# An Antibody Fv Against Ribosomal Protein S1

An arginine projecting from a loop, able to pair with an acid at its tip or pack along its stem, marked the site studied here on 30S ribosomal protein S1 from Gammaproteobacteria. Nearby lay a hydrophobic patch and a run of basic residues. No experiments were used: all structures and binding effects were computational predictions.

Target sequence: MPASRLDPRRVPNLDEFVGQQVLAKIIEFHRRKGRVILSRRAVLEEGQKKAREAFLKSLEPGQVVEGTVVEVTDFGVFVNLGPVDGLVHRSEITWGRFKHRREVIQKGQKVKAQVLSVDPEKERVNLSIKALIPDPWTTVAEKYPVGTRVRGKVVGLTQFGAFVEVEPGLEGLIHISELSWTKRPKHPSEVVK

Starting Fv, numbered sequentially along each chain: VH: EVQLVQSGAELKKPGESLKISCKASGYSFTEYLIVWVRQMPGEGLEWMGSIDPRDSETRYSLSFEGRVTFSVDKSTTTAYLQWSSLKVSDSAIYYCARGAGWGSGGRGFDPWGQGTLVTVSS VL: DIVMTQSPSSLSASVGDRVTITCRASQSIEDDLNWYQQKPGKAPKVLIYAADKRASGIPSRFSGSGSGSHFTLTISSLQPEDFATYYCQENYDGMVKTFGQGTKVEIK

Structure prediction before any mutation:
Amino acid sequence: MPASRLDPRRVPNLDEFVGQQVLAKIIEFHRRKGRVILSRRAVLEEGQKKAREAFLKSLEPGQVVEGTVVEVTDFGVFVNLGPVDGLVHRSEITWGRFKHRREVIQKGQKVKAQVLSVDPEKERVNLSIKALIPDPWTTVAEKYPVGTRVRGKVVGLTQFGAFVEVEPGLEGLIHISELSWTKRPKHPSEVVK
Amino acid sequence: EVQLVQSGAELKKPGESLKISCKASGYSFTEYLIVWVRQMPGEGLEWMGSIDPRDSETRYSLSFEGRVTFSVDKSTTTAYLQWSSLKVSDSAIYYCARGAGWGSGGRGFDPWGQGTLVTVSS
Amino acid sequence: DIVMTQSPSSLSASVGDRVTITCRASQSIEDDLNWYQQKPGKAPKVLIYAADKRASGIPSRFSGSGSGSHFTLTISSLQPEDFATYYCQENYDGMVKTFGQGTKVEIK
């Protein structure tokens, strides 16, 4: 039996298996040689498929799961949930802006996420991290009544003014006419950086 | 065959609007990002941004935010790049390409459309 | 953000030459670096991804190396079809993707 058919992960010492009973799947007949070709890897892969199917059936939208980040891409973040990986789409990571993936989420990080949907046929789970974080706009009037002084980070400049992030997912606009009371600047960069 | 086919060359005047298309085929359209890349005459490649066909979530390079709009039509598996008011400086070749998706995020943009030449002159 | 600087900006070479192109990132990008080839009048094509992995169908004369902030594309024996412009691209930042300015490889 080829070493690649004994275990999906390569086994460094095949002598460890001598004398053991193993479950293997028949994958080929060599009738002229009077042999069959067996694969333990095929049995292990079948068991993994059953585990994935059972896990996917147990998941419901709205359920909170925990997993480990295994890949960070421009499409989103893949999170290992055990038998399957789930996807946190790039729009479901945080309410706030970020310029670099390392500001928000890194490979190897443990995360909690809410299940948005499950596709058992494709073995795919859509997740949201931001769904576990209250939308800052649902409490904005209570936190920041009209007249409140706030501190914020300038996160964008346009010809109409400066965007200021008060907290992740909550931005205000300072209109260009309000950036300086002594002179009307042509662009916010003349007053702020 | 995985394929992106772009609309034909455009000759426009400053101030006109324009919408160019990128038709995807041979793969599941909603499983991968569509990216847009500009190449000005004699210049290098500029990443403009991306759109997810599943929910139309967009990301724009700072240079292009507010200047262009990406959109998709899932029923025709077509992505669009749109200007509301063209400038002479928008004259370039515009490429669409398939970006990151469920299979892998790290394999670069593949495939690319053939490009759409946009010429804006008065 | 991340600035990608290629060198040289152009070079002249003969068929059979060994050609080396370098790409420097303004910060570490680990191995998140892609290389593209673009022939005149054609769309770009990915050659190398993850710094050193050849894309499907790319000849073995193309190889990539490096990690961190310094990367190299090597063409071990230049062929007539290899006269093109080559671009590196960082794939490190999920919000912004930056190309190098390009390296034009011309026939001598």
């Amino acid at each position: 039996m080829p070493a690649s058919r004994l275990d999906p992960r390569r086994v460094p010492n095949l002598d460890e298996f001598v004398g053991q009973q193993v479950l293997a799947k028949i994958i080929e007949f060599h009738r002229r040689k009077g042999r069959v070709i067996l694969s333990r890897r095929a049995v292990l892969e079948e068991g993994q498929k059953k585990a994935r199917e059972a896990f996917l059936k147990s998941l419901e939208p709205g359920q909170v799961v925990e997993g480990t980040v295994v890949e960070v891409t421009d499409f989103g973040v893949f999170v290992n949930l055990g038998p399957v990986d789930g996807l946190v789409h790039r729009s479901e990571i945080t309410w706030g802006r970020f310029k670099h993936r390392r500001e928000v989420i890194q490979k190897g990080q443990k995360v909690k996420a809410q299940v948005l949907s499950v596709d058992p046929e494709k073995e795919r789970v859509n997740l949201s991290i931001k769904a576990l974080i209250p939308d800052p706009w649902t409490t904005v009037a209570e936190k920041y009544p009209v007249g409140t002084r706030v501190r914020g980070k300038v996160v964008g400049l346009t010809q109409f003014g400066a965007f200021v992030e008060v907290e992740p997912g909550l931005e205000g606009l300072i209109h260009i006419s309000e950036l300086s009371w002594t002179k009307r600047p042509k662009h916010p960069s003349e007053v702020v950086k | 065959e995985v394929q992106l086919v772009q609309s034909g060359a455009e000759l426009k005047k400053p101030g006109e609007s324009l919408k160019i298309s990128c038709k995807a085929s041979g793969y599941s359209f909603t499983e991968y990002l569509i990216v847009w890349v500009r190449q000005m005459p004699g210049e290098g490649l500029e990443w403009m941004g991306s759109i997810d066909p599943r929910d139309s979530e967009t990301r724009y390079s700072l240079s292009f935010e507010g200047r262009v709009t990406f959109s998709v039509d899932k029923s025709t598996t077509t992505a669009y790049l749109q200007w509301s008011s063209l400038k002479v400086s928008d004259s370039a070749i515009y490429y669409c390409a398939r970006g990151a998706g469920w299979g892998s995020g790290g394999r670069g943009f593949d495939p690319w459309g053939q490009g759409t030449l946009v010429t804006v002159s008065s | 953000d991340i600035v990608m600087t290629q060198s040289p900006s152009s070079l002249s070479a003969s068929v059979g030459d060994r050609v080396t192109i370098t790409c420097r990132a303004s910060q570490s990008i680990e191995d998140d670096l892609n290389w593209y080839q673009q022939k005149p009048g054609k769309a770009p094509k990915v050659l190398i991804y993850a710094a050193d992995k050849r894309a499907s169908g790319i000849p073995s004369r193309f190889s990539g190396s490096g990690s961190g902030s310094h990367f190299t594309l090597t063409i071990s024996s230049l062929q007539p079809e290899d006269f093109a412009t080559y671009y590196c691209q960082e794939n490190y930042d999920g919000m912004v993707k930056t190309f190098g300015q390009g390296t034009k490889v011309e026939i001598k």

Each step mutated the best design so far, called the reference. Binder residues are labelled heavy-chain or light-chain.

## 1. Heavy-chain R54→K, E57→D and W102→I

Heavy-chain R54 hydrogen-bonded to target N126, E57 formed a salt bridge with the target's loop arginine, R90, and W102 lay against target F75, F78, L87 and R124. The predicted effect of the mutations was much weaker binding. No reliable complex emerged, and the cause could not be assigned to any one change.

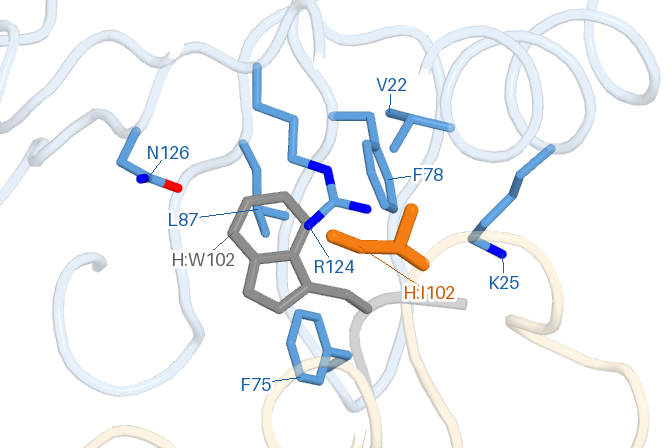
Heavy-chain W102→I near target F75, F78, L87 and R124, with the old side chain gray, the new one orange and target residues blue. These views use one predicted model apiece and draw its polar contacts as dashes; the text counts only contacts that most of the models share.

## 2. Heavy-chain L33→E, R54→H and T58→E

Heavy-chain L33 rested on target D74, F75 and R90, R54 bonded to target N126, and T58 grazed target R90. The mutations probably impaired binding severely, according to the prediction. The Fv found no convincing placement, perhaps partly because an acid now faced target D74.

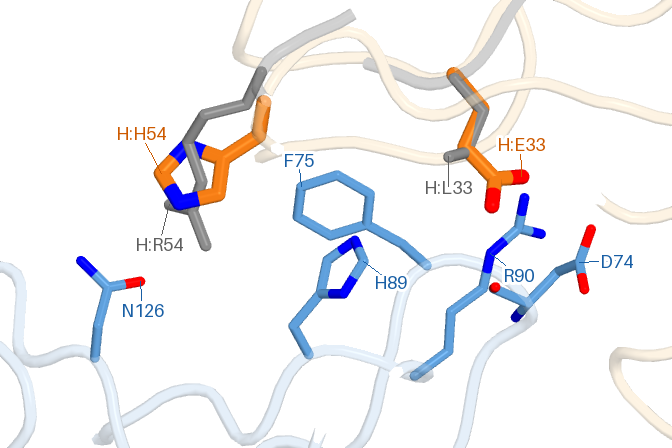
Heavy-chain L33→E and R54→H, overlaid on the reference pose, with target D74, F75, R90 and N126.

## 3. Heavy-chain D52→V and light-chain G94→D

Heavy-chain D52 hydrogen-bonded to target H89, while light-chain G94 brushed target D74 and R101. Following the mutations, the modelled complex was about equally stable, and the reference was kept.

The valine gave up the hydrogen bond and leaned on target R90. The new aspartate gained backbone hydrogen bonds and a salt bridge with target R101, but approached the like charge of target D74. Gains and losses may have cancelled.

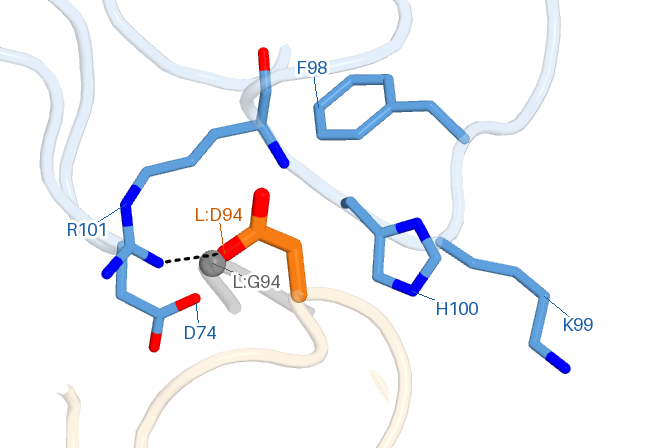
Light-chain G94→D with target D74, F98, K99, H100 and R101.

## 4. Heavy-chain W102→I

This mutation changed only the CDR-H3 tryptophan covering target F75, F78, L87 and R124. With isoleucine there, the Fv was expected to bind far less tightly. No dependable pose remained, suggesting that a small branched side chain could not cover the patch as a flat ring did. This loss alone could have accounted for step 1.

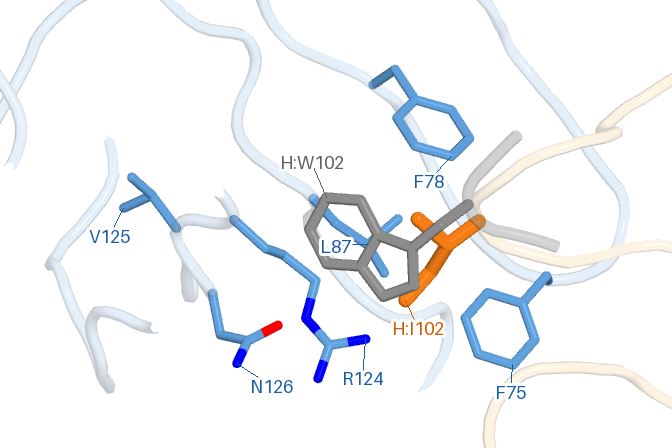
Heavy-chain W102→I with target F75, F78, L87 and R124.

## 5. Heavy-chain E31→L and R54→G, light-chain D93→S

Heavy-chain E31 paired with target K122 and R124, heavy-chain R54 hydrogen-bonded to target N126, and light-chain D93 to target H100. The computed effect was that binding became much weaker. The complex could not be placed with confidence, plausibly because several separate polar anchors were removed together.

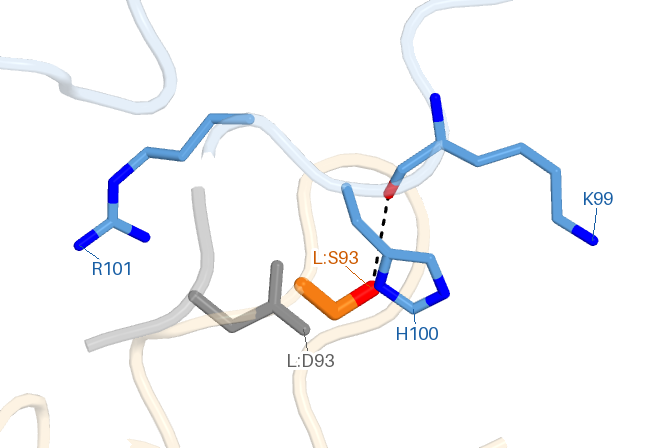
Light-chain D93→S with target K99, H100 and R101.

## 6. Heavy-chain R54→L and W102→F, light-chain M95→Y

Heavy-chain R54 bonded to target N126, heavy-chain W102 covered the hydrophobic patch, and light-chain M95 touched target K99. The mutations made little predicted difference to binding and were not retained.

Leucine met target H89, and tyrosine kept the contact with target K99. Phenylalanine still reached target F78, L87 and R124, suggesting that an aromatic ring supplied what isoleucine had lacked.

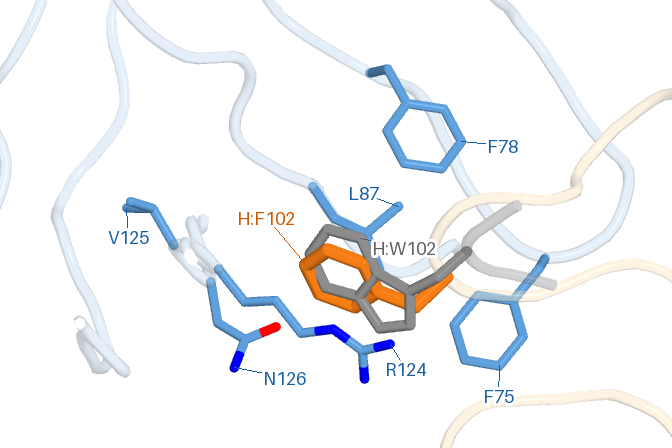
Heavy-chain W102→F with target F75, F78, L87, R124 and N126.

## 7. Heavy-chain G101→N and light-chain D93→S

Heavy-chain G101 skimmed target F75 and F78, and light-chain D93 hydrogen-bonded to target H100. Following the mutations, the complex was predicted to be far less stable. With no trustworthy structure, crowding at the glycine position and loss of the aspartate both remained possible causes.

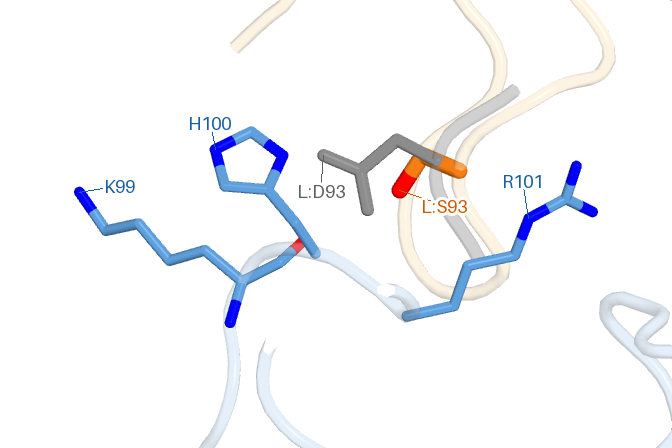
Light-chain D93→S, overlaid on the reference pose, with target K99, H100 and R101.

## 8. Heavy-chain E57→Y

Heavy-chain E57, in CDR-H2, formed a salt bridge with target R90 and touched target S91. With tyrosine there, the Fv was expected to bind more tightly, and this variant became the reference.

The tyrosine lay against target R90, which perhaps suited an aromatic face better than another acid, given heavy-chain D52 nearby. Elsewhere, heavy-chain R59 gained a hydrogen bond to the backbone of target K99, while light-chain D93 lost its bond to target H100.

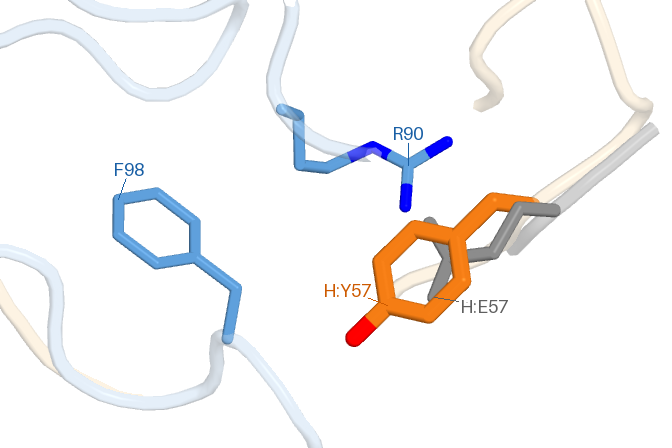
Heavy-chain E57→Y with target R90 and F98, the old binder overlaid on the new pose.

## 9. Heavy-chain R59→Y and G101→V

Heavy-chain R59 now paired with target D74 and bonded to the target K99 backbone, while heavy-chain G101 lightly touched target F75 and F78. The predicted effect of replacing both was much weaker binding. No credible pose was found, which could have reflected the lost charge pair, added bulk beside the phenylalanines, or both.

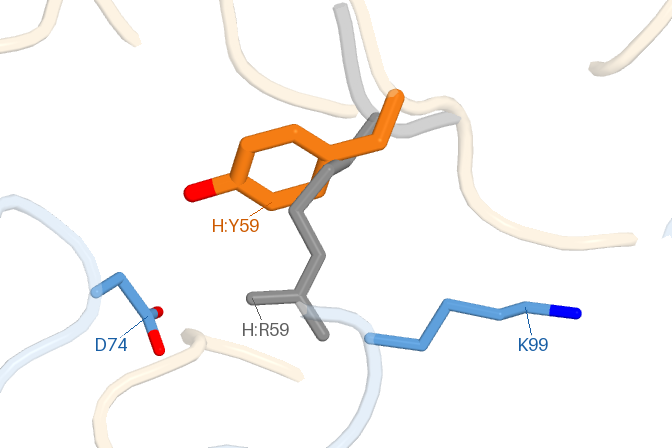
Heavy-chain R59→Y, overlaid on the reference pose, with target D74 and K99.

## 10. Heavy-chain R54→Q and G108→S

In this reference, heavy-chain R54 rested on target H89, and heavy-chain G108 had no persistent target contact. By prediction, the pair probably improved binding, and both mutations were carried forward.

Glutamine kept the same contact and serine made no steady one, so local contacts did not explain the gain. A new salt bridge between heavy-chain R107 and target E71 may have contributed, although hydrogen bonds to the target backbone were lost elsewhere.

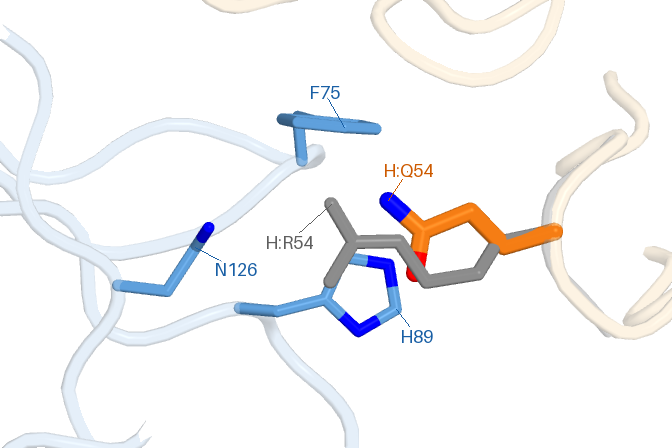
Heavy-chain R54→Q with target F75, H89 and N126.

## 11. Heavy-chain E31→D, light-chain D93→E and M95→S

Heavy-chain E31 paired with target K122 and R124, light-chain D93 again hydrogen-bonded to target H100, and light-chain M95 touched target K99. Following the mutations, the modelled complex was more stable, and the variant became the reference.

Heavy-chain D31 preserved the salt bridges, while light-chain S95 only grazed target H100. Light-chain E93 paired with target R101 and R102 and nestled against target V72, T73 and H100, despite the nearby negative charge of target D74. Light-chain E30 also gained a salt bridge with target K107. Glutamate's longer reach was a plausible explanation, though it was not tested alone.

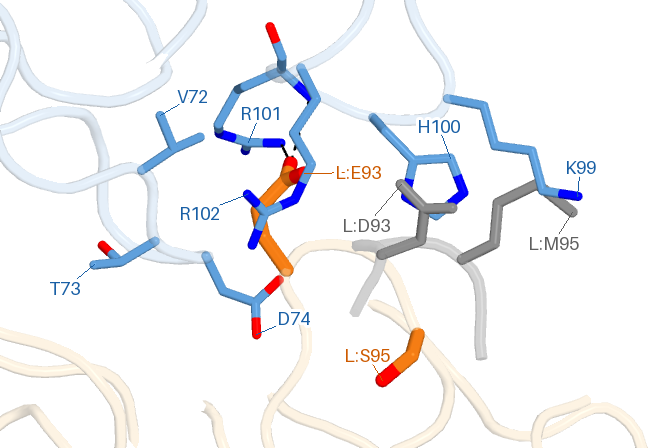
Light-chain D93→E and M95→S with target D74, K99, H100, R101 and R102.

## 12. Heavy-chain T30→A

Heavy-chain T30, in CDR-H1, made only glancing contact with target F75. With alanine, the Fv was expected to bind about as tightly, and the reference stood. The light contact persisted, as suited a peripheral position. Heavy-chain Q54 gained a hydrogen bond to target H89, while heavy-chain D31 lost its pairing with target K122.

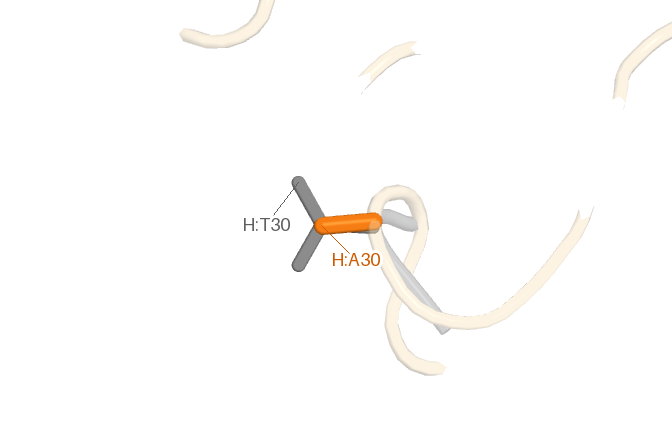
Heavy-chain T30→A, with no target residue near enough to be drawn.

## 13. Heavy-chain G101→I, light-chain E93→D and G94→A

Heavy-chain G101 bordered target F75 and F78, light-chain E93 paired with target R101 and R102, and the light-chain G94 backbone bonded to target D74. The computed effect of the mutations was far weaker binding.

The Fv adopted a different pose, with isoleucine on target R90 and S91, aspartate paired with target K130, and alanine on target E92 and I93. The original arrangement apparently could not accommodate the combination.

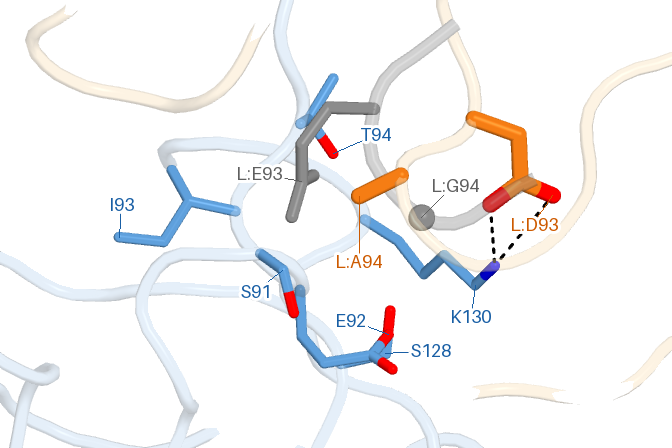
Light-chain E93→D and G94→A with target E92, I93 and K130, the old binder overlaid on the new pose.

## 14. Light-chain D31→Q and D32→L

In CDR-L1, light-chain D31 brushed target K107, and D32 formed a salt bridge with target R102. The mutations made no appreciable difference to predicted binding and were set aside.

Glutamine had no lasting contact, and leucine scarcely reached target R102. The lost salt bridge may have been dispensable because light-chain E93 also engaged that arginine.

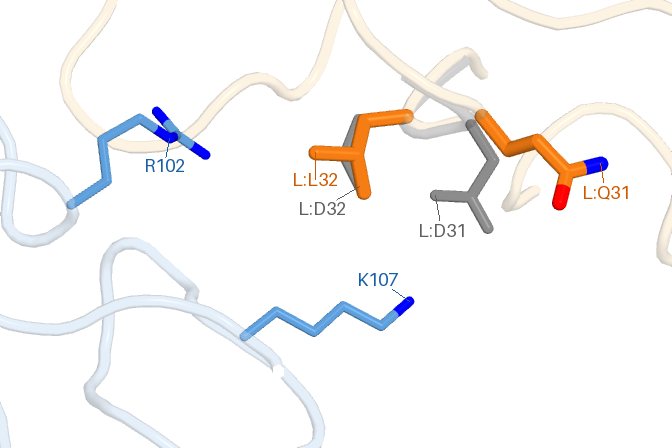
Light-chain D31→Q and D32→L with target R102 and K107.

## 15. Heavy-chain G101→L

Heavy-chain G101 sat next to the CDR-H3 tryptophan, just touching target F75 and F78. Following its mutation to leucine, the complex was predicted to be much less stable. No well-defined pose survived. As in steps 7, 9 and 13, the position may have lacked room for a side chain or needed a backbone shape that glycine adopts most easily.

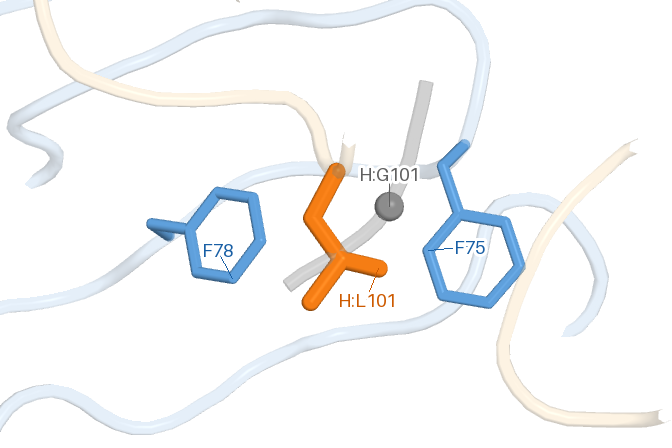
Heavy-chain G101→L, overlaid on the reference pose, with target F75 and F78.

## 16. Heavy-chain D52→Y and light-chain E93→D

Heavy-chain D52 hydrogen-bonded to target H89 and paired with target R90, while light-chain E93 bridged target R101 and R102. With both mutations, the Fv was expected to bind far less tightly.

The pose shifted: tyrosine met target F75, and the shorter aspartate merely skimmed target V72 and R102. Losing salt bridges from both chains was a likely cause, though the tyrosine's bulk may also have mattered.

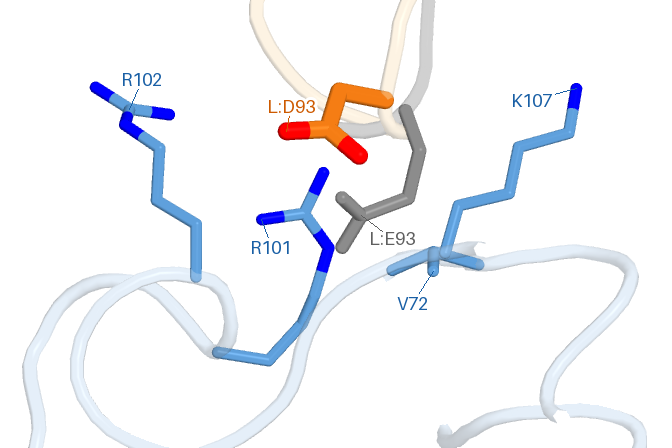
Light-chain E93→D with target V72, R101, R102 and K107.

## The final design and the target's preferences

The best design was the reference from step 11, carrying heavy-chain E31→D, R54→Q, E57→Y and G108→S with light-chain D93→E and M95→S. It was predicted to bind far better than the starting Fv, through a confidently modelled interface.

Final Fv: VH: EVQLVQSGAELKKPGESLKISCKASGYSFTDYLIVWVRQMPGEGLEWMGSIDPQDSYTRYSLSFEGRVTFSVDKSTTTAYLQWSSLKVSDSAIYYCARGAGWGSGGRSFDPWGQGTLVTVSS VL: DIVMTQSPSSLSASVGDRVTITCRASQSIEDDLNWYQQKPGKAPKVLIYAADKRASGIPSRFSGSGSGSHFTLTISSLQPEDFATYYCQENYEGSVKTFGQGTKVEIK

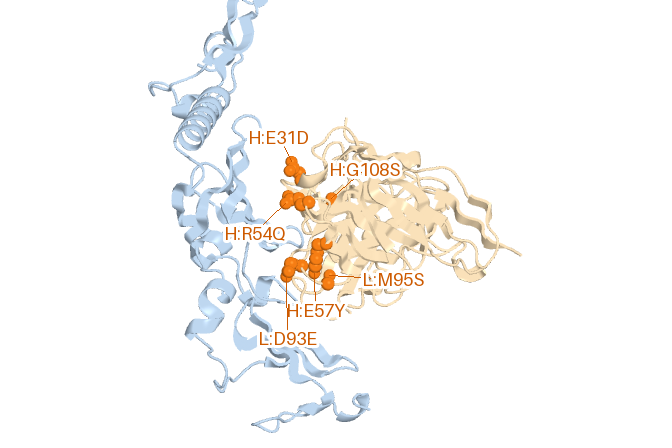
The final complex, with the target pale blue, the binder pale orange and side chains that differ from the start as orange spheres.

At the target's hydrophobic patch, the predictions favored an aromatic ring at heavy-chain 102, over target F78, L87 and R124, with glycine beside it at heavy-chain 101. Against target R90 they favored tyrosine over glutamate at heavy-chain 57. These preferences had the support of single mutations.

On the less direct evidence of combined mutations, they favored complementary charges around that core: a long acid at light-chain 93 for target R101 and R102, an acid at heavy-chain 31 for target K122 and R124, and heavy-chain R59 for target D74. The best design also placed heavy-chain L33 on target F75, and heavy-chain D52 and Q54 at target H89. Heavy-chain 30 and light-chain 31 and 32 appeared tolerant.

The predictions argued against isoleucine at heavy-chain 102, added bulk at heavy-chain 101, and giving up several of the main polar anchors at once.